# Questions about a nanobody and a DUF503 protein

The target, a DUF503 domain-containing protein from Thermodesulfobium: MIRTCLIEFELYFPYIVSIKEHRKIMQAIISNIKKQNISVLEILNKNIRSSTLYLSAVKENEVDIHRLYDYYINFFLDRPDIRLISYNIEIY

The starting binder, a nanobody: QVQLQESGGGLVQAGGSLRLSCAASGNTFRLYLMGWYRQAPGKEREFVAAITRGGSAYYADSVKGRFTISRDNAKNTVYLQMNSLKPEDTAVYYCASASKRYWGQGTQVTVSS

Co-folded model of the target and the binder:
């Protein structure tokens, strides 16, 4: 059964000192996510070291939604320059 | 890092049952979606079942109604209860993360007629 999702990641950037550094990191990540046919939106906070990232996708079944979610959880956990603060998913 | 170790395989007659266990060591935050796969001699590995950290379970059509995946997050252990076993279920069973980055070494299940 076709499913969609809204994934939310809360991100912290412990080593940046400027918005330029934040943008450099996230522009590369967002560009790659878009290439995977995933809708992505970053909401910037007043604190340059924090942001919220939203992902949405359409998949052929629910388990593929969970595989996508697992992939990006581990993607952010693997990054030395980003701390994954929280994550959430809604499936429709 | 995550390490996975399967146990519980063995020889069983058709119609019988086995319970496989997969003990995980490492950071449980990496273990959102866990699964079981199997590989018969000369065949490709195939998906058997998967379970989310929250307990939502998914099955291959060939095992629905006979196999049950479960997990105990406090023990970092995933289980596969296999009932009504058939000779076609004979394979090495592997526990894996959904990303397929982490695999166990496998446990042999042999179902005799």
């Amino acid at each position: 059964m076709i499913r969609t999702c809204l994934i939310e990641f809360e991100l912290y950037f412990p080593y940046i000192v400027s918005i330029k550094e934040h943008r450099k990191i996230m522009q590369a990540i967002i560009s790659n996510i878009k290439k995977q046919n995933i809708s992505v939106l970053e909401i910037l906070n007043k604190n340059i070291r924090s942001s919220t990232l939203y992902l949405s996708a359409v998949k052929e079944n629910e388990v593929d939604i969970h595989r996508l979610y697992d992939y990006y959880i581990n993607f952010f956990l693997d990054r030395p320059d980003i701390r994954l603060i929280s994550y959430n998913i809604e499936i429709y | 890092q995550v390490q996975l170790q399967e146990s519980g395989g063995g020889l069983v007659q058709a119609g019988g049952s086995l319970r496989l266990s997969c003990a995980a060591s490492g950071n449980t935050f990496r273990l959102y979606l866990m699964g079981w796969y199997r590989q018969a001699p000369g065949k490709e590995r195939e998906f058997v079942a998967a379970i989310t950290r929250g307990g939502s379970a998914y099955y291959a059509d060939s095992v629905k109604g006979r196999f049950t995946i479960s997990r105990d997050n406090a023990k970092n252990t995933v289980y596969l209860q296999m009932n009504s076993l058939k000779p076609e279920d004979t394979a090495v069973y592997y526990c894996a993360s959904a990303s397929k980055r982490y695999w166990g070494q496998g446990t042999q299940v042999t179902v005799s007629s």

The site on the target is a helical face running from Glu62 to Asp78, bordered by strand residues Leu84, Ile85, Tyr87 and Ile89. Numbering is sequential along each chain and follows no antibody scheme.

Each round mutates the parent, the best binder so far, and is judged against it. All structures and outcomes come from computation, and none from experiment.

## Round 1: p.Tyr58Gln

Binder Tyr58, in CDR2, lies against target Glu62, Val63 and His66, hydrogen-bonding to the glutamate and histidine. Is weaker binding to be expected with p.Tyr58Gln?

Yes, far weaker binding is predicted. No reliable pose emerges, but glutamine probably cannot cover the surface that the ring does.

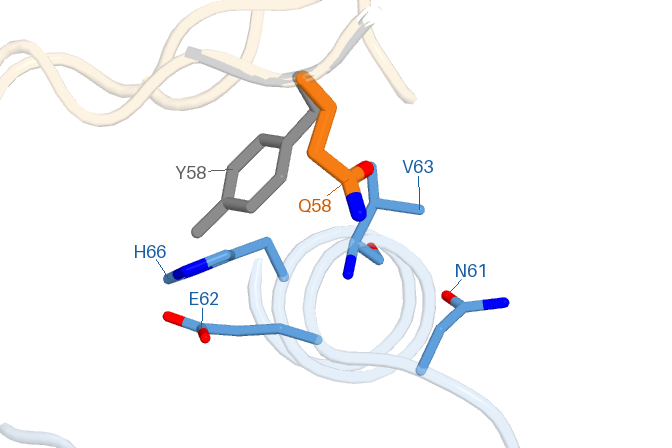
The p.Tyr58Gln variant laid onto the parent's pose, with the old side chain gray, the new one orange and target Glu62, Val63 and His66 blue. The close-ups each come from a single predicted structure, whose polar contacts are dashed; only those that persist from model to model count as bonds in the text.

## Round 2: p.Phe29Pro and p.Tyr32Trp

In the binder's CDR1, Phe29 touches target Leu77, while Tyr32 nestles among target His66, Tyr69, Asp70 and Ile73, hydrogen-bonding to the histidine. What do p.Phe29Pro and p.Tyr32Trp do to affinity?

They sharply reduce predicted affinity, leaving the pose uncertain. Proline may distort the loop, or tryptophan may crowd the helix.

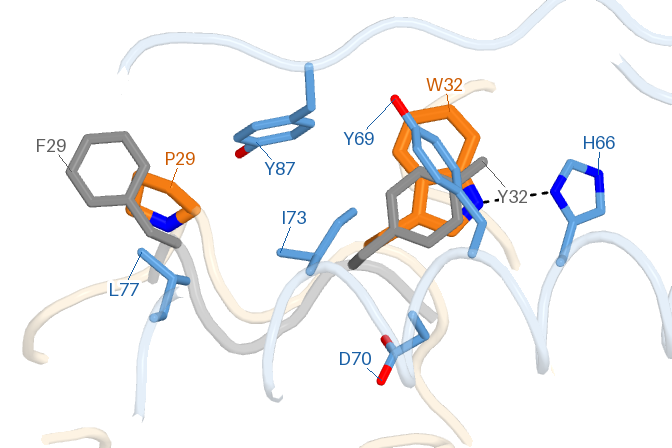
Mutations p.Phe29Pro and p.Tyr32Trp near target His66, Tyr69, Ile73 and Leu77.

## Round 3: p.Leu33Met and p.Arg101Lys

Binder Leu33 touches target His66, Arg67 and Asp70, its backbone hydrogen-bonding to Asp70. In CDR3, Arg101 forms a salt bridge with target Asp78. Are p.Leu33Met and p.Arg101Lys expected to strengthen binding?

No, predicted binding gets weaker. Both new residues keep those contacts, but binder Arg30 loses a hydrogen bond to target Asn74. That loss may matter, though either mutation could be responsible.

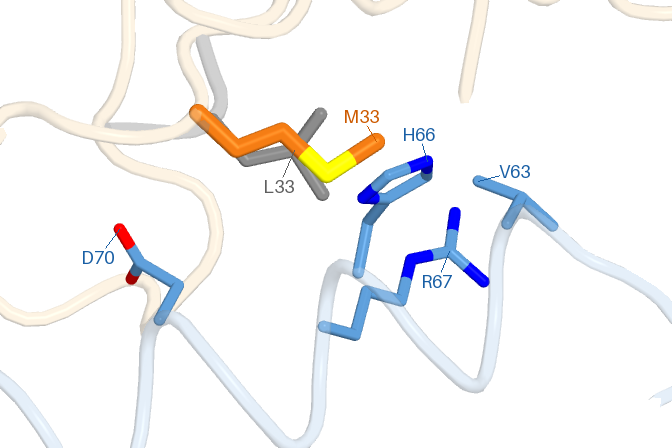
Mutation p.Leu33Met beside target Val63, His66, Arg67 and Asp70.

## Round 4: p.Tyr32Leu and p.Arg101Ile

Binder Tyr32 hydrogen-bonds to target His66, and binder Arg101 pairs with target Asp78. With p.Tyr32Leu and p.Arg101Ile, would the binder be expected to hold on more firmly?

No, far less firmly, by prediction, and without a trustworthy pose. Neither hydrocarbon side chain can make those polar interactions, a plausible cause.

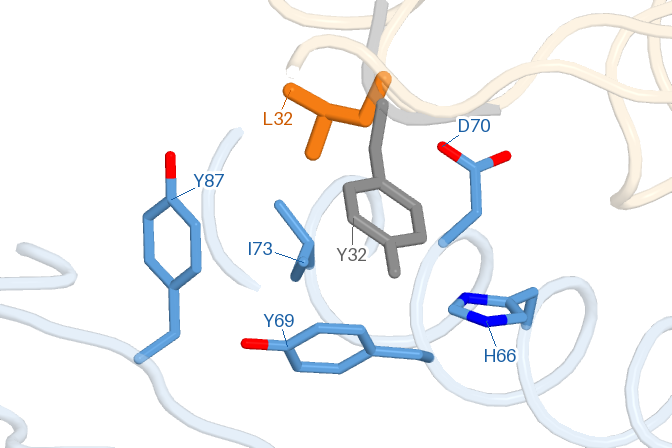
Mutation p.Tyr32Leu among target His66, Tyr69, Asp70 and Ile73.

## Round 5: p.Phe29Arg and p.Tyr58Phe

Binder Phe29 rests on target Leu77, and binder Tyr58 hydrogen-bonds to target Glu62 and His66. If you tried p.Phe29Arg with p.Tyr58Phe, what would you anticipate?

A large improvement is predicted, and both mutations enter the parent. Arg29 keeps the Leu77 contact and adds a hydrogen bond to the backbone of target Leu84. Phe58 gives up its predecessor's hydrogen bonds but covers the same residues, and binder Tyr32 gains a backbone bond to target Asp70. Arginine's long stem and polar tip seem suited to bridging helix and strand, although the credit cannot be divided between the mutations.

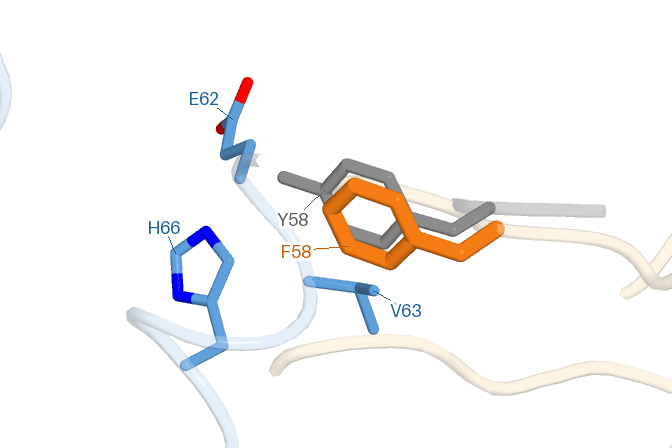
Mutation p.Tyr58Phe against target Glu62, Val63 and His66.

## Round 6: p.Arg30Gln and p.Ser99Ile

Binder Arg30 touches and hydrogen-bonds to target Asn74 and Leu77, and forms a salt bridge with Asp78. Binder Ser99 grazes target Asp70. Can you tell how binding shifts with p.Arg30Gln and p.Ser99Ile?

Predicted binding shifts downward. Gln30 hydrogen-bonds to Asn74 and Asp78 but leaves Leu77. Ile99 meets target Asp70 and Tyr71, with a backbone bond to Asp70. That aspartate loses its backbone bonds with binder Tyr32 and Leu33 and its contact with binder Ala98, probably a poor exchange.

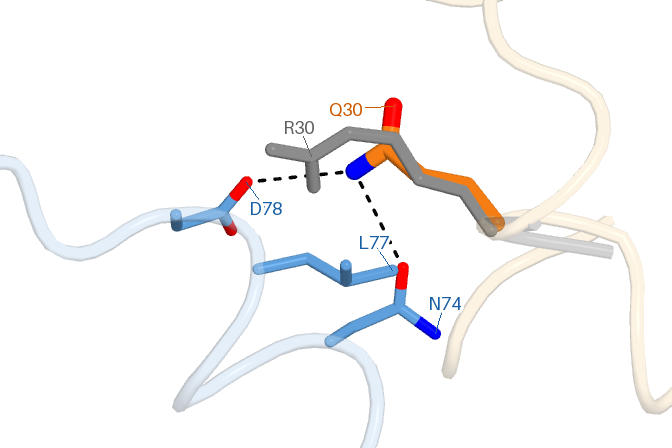
Mutation p.Arg30Gln near target Asn74, Leu77 and Asp78.

## Round 7: p.Arg30Trp and p.Phe58Leu

Binder Arg30 holds target Asn74, Leu77 and Asp78, while binder Phe58 covers target Glu62, Val63 and His66. Would we expect p.Arg30Trp with p.Phe58Leu to bind less well than the parent?

Yes, much weaker binding is predicted, with no dependable pose. Reshaping both ends of the interface may unseat the binder.

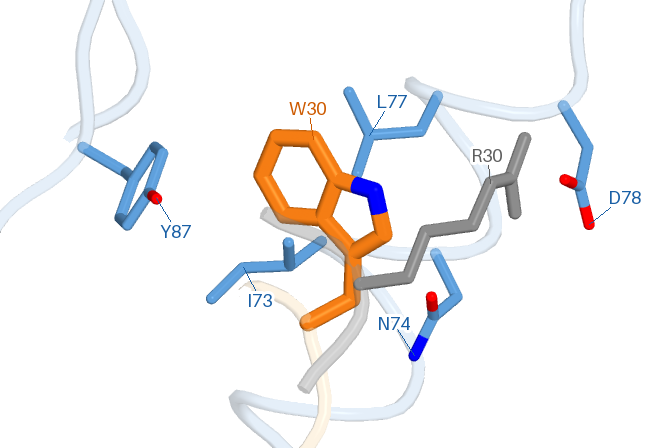
Mutation p.Arg30Trp beside target Ile73, Asn74, Leu77 and Asp78.

## Round 8: p.Tyr32His

Binder Tyr32 sits mid-helix, among target His66, Tyr69, Asp70 and Ile73. What does p.Tyr32His do to affinity?

It reduces predicted affinity. Histidine preserves the hydrogen bonds but no longer presses against His66, suggesting that the larger ring's fit matters too.

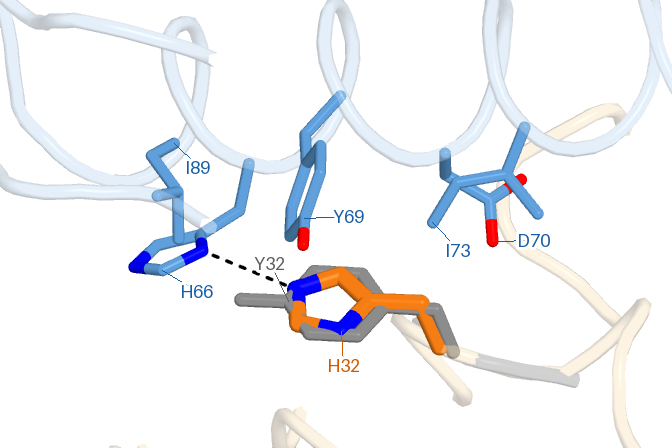
Mutation p.Tyr32His among target His66, Tyr69, Asp70 and Ile73.

## Round 9: p.Arg30Leu

Binder Arg30 lies across target Asn74 and Leu77 and pairs its charge with Asp78. Does p.Arg30Leu strengthen predicted binding?

No, modelled binding stays about the same, and the parent stands. Leucine loses the salt bridge but still touches Asn74 and Leu77 and keeps the backbone bond to Asn74. Those contacts apparently matter more than the charge.

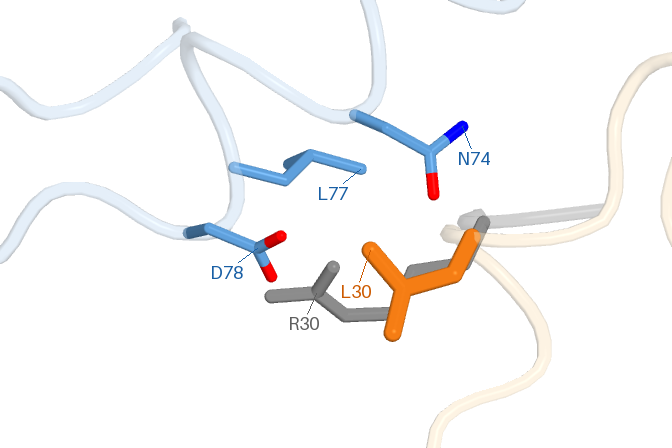
Mutation p.Arg30Leu against target Asn74, Leu77 and Asp78.

## Round 10: p.Phe58Met and p.Ala98Lys

Binder Phe58 covers target Glu62, Val63 and His66, and binder Ala98 abuts target Asp70. Given p.Phe58Met and p.Ala98Lys, would the modelled grip be firmer?

No, the predicted grip is far looser, and the pose is unresolved. Lysine could complement aspartate's charge but may not fit alanine's space, and flexible methionine may replace the ring poorly.

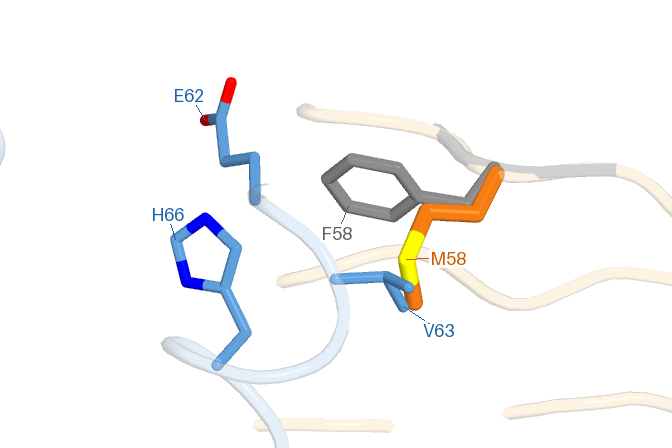
Mutation p.Phe58Met laid onto the parent's pose, by target Glu62, Val63 and His66.

## Round 11: p.Tyr32Arg

Binder Tyr32 touches both acidic Asp70 and hydrophobic Ile73 on the target. If you tried p.Tyr32Arg, what would you expect?

A steep decline is predicted. With no convincing pose, we can only infer that a long, charged side chain suits this partly hydrophobic patch badly.

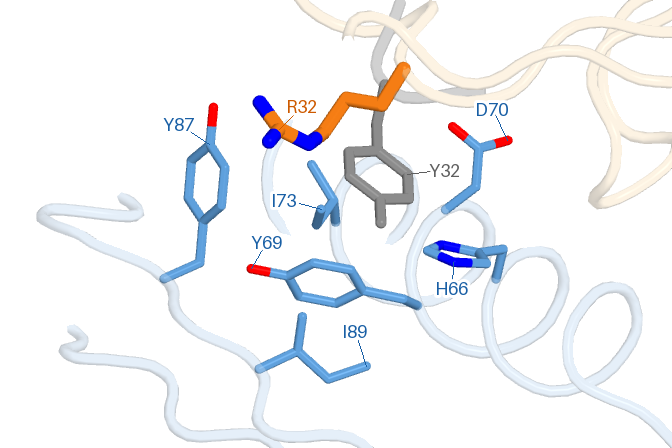
Mutation p.Tyr32Arg near target His66, Tyr69, Asp70 and Ile73.

## Round 12: p.Tyr32Gln

Binder Tyr32 reaches target His66 and Tyr69 as well as Asp70 and Ile73. How does binding shift, if at all, with p.Tyr32Gln?

Computed binding shifts downward. Glutamine retains Asp70 and Ile73 but loses His66 and Tyr69, and binder Leu33 stops leaning on Asp70. Glutamine probably fills too little of the space.

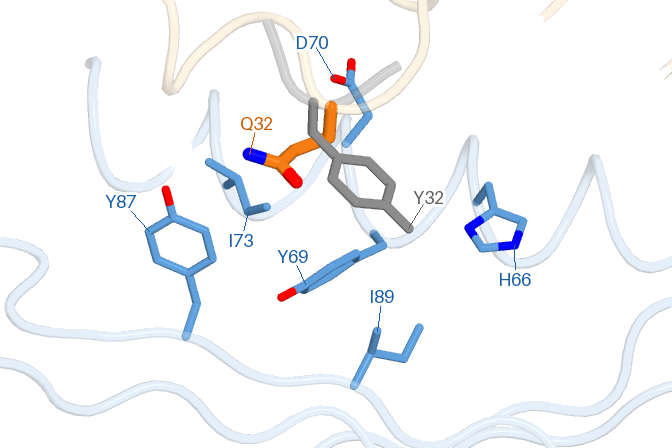
Mutation p.Tyr32Gln beside target His66, Tyr69, Asp70 and Ile73.

## Round 13: p.Phe58Gln

Binder Phe58 spans target Glu62, Val63 and His66. Is the p.Phe58Gln variant expected to bind less well than the parent?

Yes, far weaker binding is predicted, as with glutamine in round 1. Only the Val63 contact survives, and the polar amide finds no hydrogen bond to the target that might compensate.

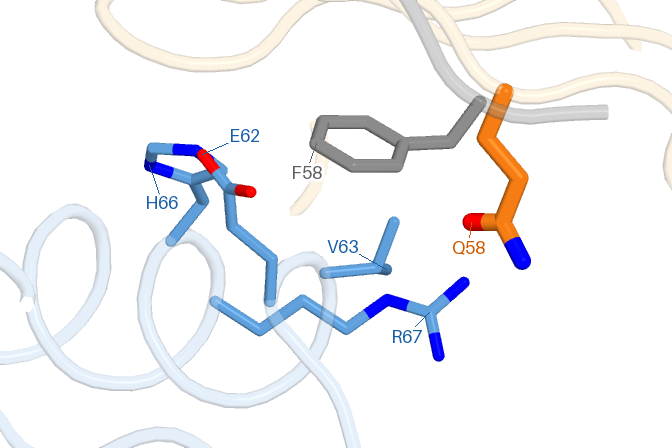
Mutation p.Phe58Gln near target Glu62, Val63, His66 and Arg67.

## Round 14: p.Arg29Ser

Binder Arg29 rests on target Leu77 and bonds to the backbone of Leu84. What does p.Arg29Ser do to affinity?

It lowers computed affinity. Serine only brushes target Leu77 and Tyr87 and misses Leu84, supporting the idea that reach matters here.

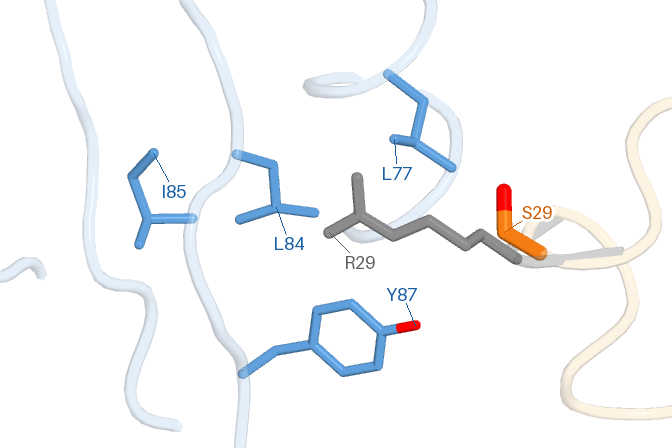
Mutation p.Arg29Ser by target Leu77, Leu84, Ile85 and Tyr87.

## Round 15: p.Tyr32Gly and p.Phe58Pro

The rings of binder Tyr32 and Phe58 both meet target His66. Do p.Tyr32Gly and p.Phe58Pro strengthen modelled binding?

No, predicted binding gets much weaker, and the binder cannot be placed reliably. Both rings are gone, and either replacement may also disturb the backbone.

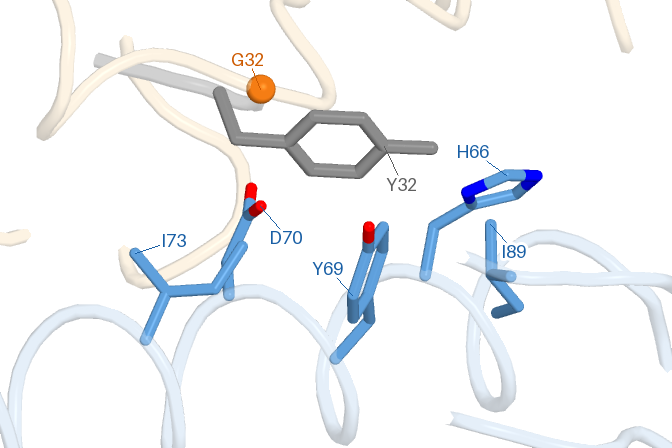
Mutation p.Tyr32Gly near target His66, Tyr69, Asp70 and Ile73.

## Round 16: p.Tyr32Phe and p.Phe58Lys

Binder Tyr32 hydrogen-bonds to target His66, which binder Phe58 also touches. With p.Tyr32Phe and p.Phe58Lys, would the binder be predicted to hold more firmly?

No, the modelled hold is far weaker, with no credible pose. The lost hydroxyl, the charged chain replacing a ring, or both could be responsible.

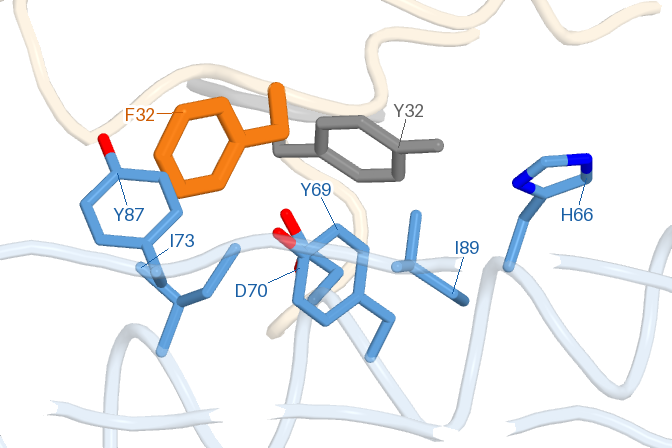
Mutation p.Tyr32Phe laid onto the parent's pose, among target His66, Tyr69, Asp70 and Ile73.

## Round 17: p.Phe58Thr

Binder Phe58 still covers target Glu62, Val63 and His66. If you tried p.Phe58Thr, what would you anticipate?

Essentially no change is predicted, so the parent stays. Threonine touches only Val63, as glutamine does, but now binder Ser56 gains a hydrogen bond to Glu62. That bond may make up for the missing ring.

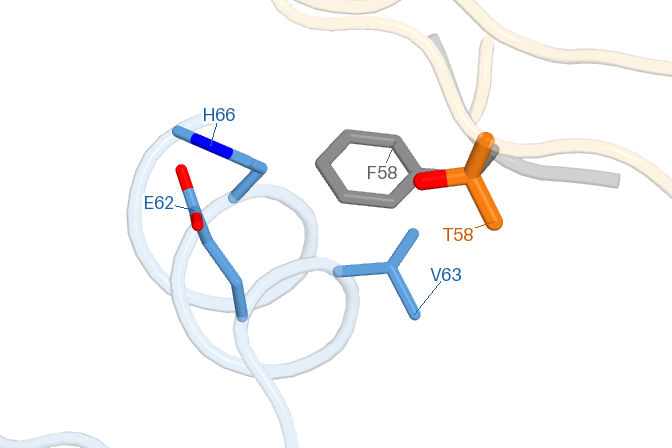
Mutation p.Phe58Thr beside target Glu62, Val63 and His66.

## Round 18: p.Leu33Met

Binder Leu33 contacts target His66, Arg67 and Asp70. Can you say how binding shifts with p.Leu33Met alone?

Predicted binding shifts upward, and the mutation is kept. Methionine trades close packing with Asp70 for target Val63 while preserving the other contacts and the backbone bond to Asp70. Valine is probably a better partner for a hydrophobic side chain. The decline in round 3 may therefore reflect p.Arg101Lys, although the parents also differ.

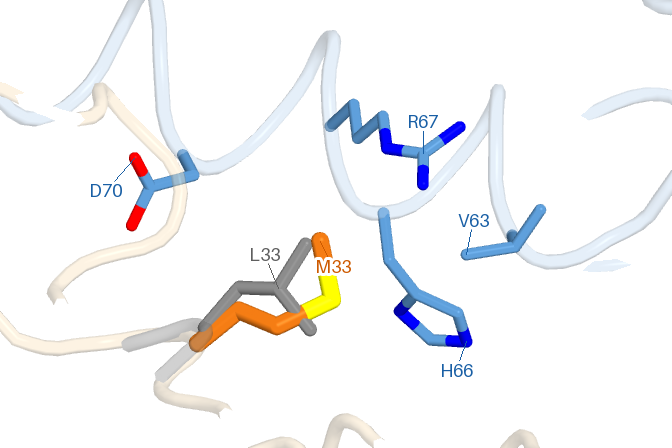
Mutation p.Leu33Met against target Val63, His66, Arg67 and Asp70.

## What does this target want?

The best design carries p.Phe29Arg, p.Leu33Met and p.Tyr58Phe, and is predicted to bind far better than the starting one.

Its sequence: QVQLQESGGGLVQAGGSLRLSCAASGNTRRLYMMGWYRQAPGKEREFVAAITRGGSAFYADSVKGRFTISRDNAKNTVYLQMNSLKPEDTAVYYCASASKRYWGQGTQVTVSS

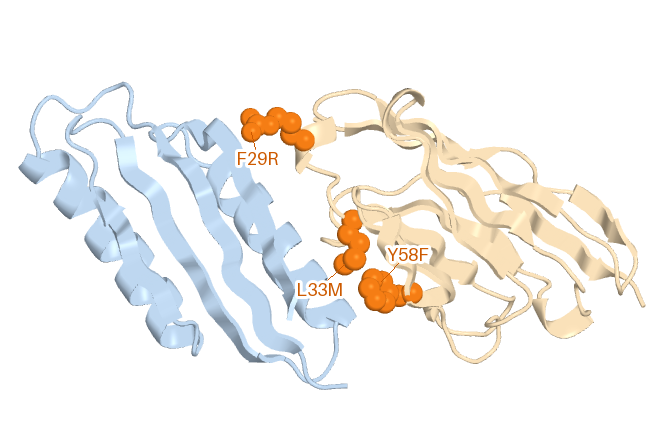
The final complex, with the target pale blue, the binder pale orange and side chains that differ from the start as orange spheres.

The predictions favor a binder that follows the helix, with CDR1 carrying much of the interface. At the centre they favor tyrosine at binder position 32 and methionine at 33, both backbones bonded to target Asp70. At 29 they favor arginine, long enough to cross target Leu77 and reach the strand.

Binder position 30 accepts arginine or leucine, each lying against target Asn74 and Leu77. Position 58 suits phenylalanine, with threonine comparable. Binder Ala98 and Arg101 remain against target Asp70 and Asp78, though neither is tested alone.

The predictions disfavor histidine, glutamine and especially arginine at binder position 32, along with serine at 29 and glutamine at 58. Mutations tried only in pairs that fare badly deserve caution, but their individual effects remain unknown.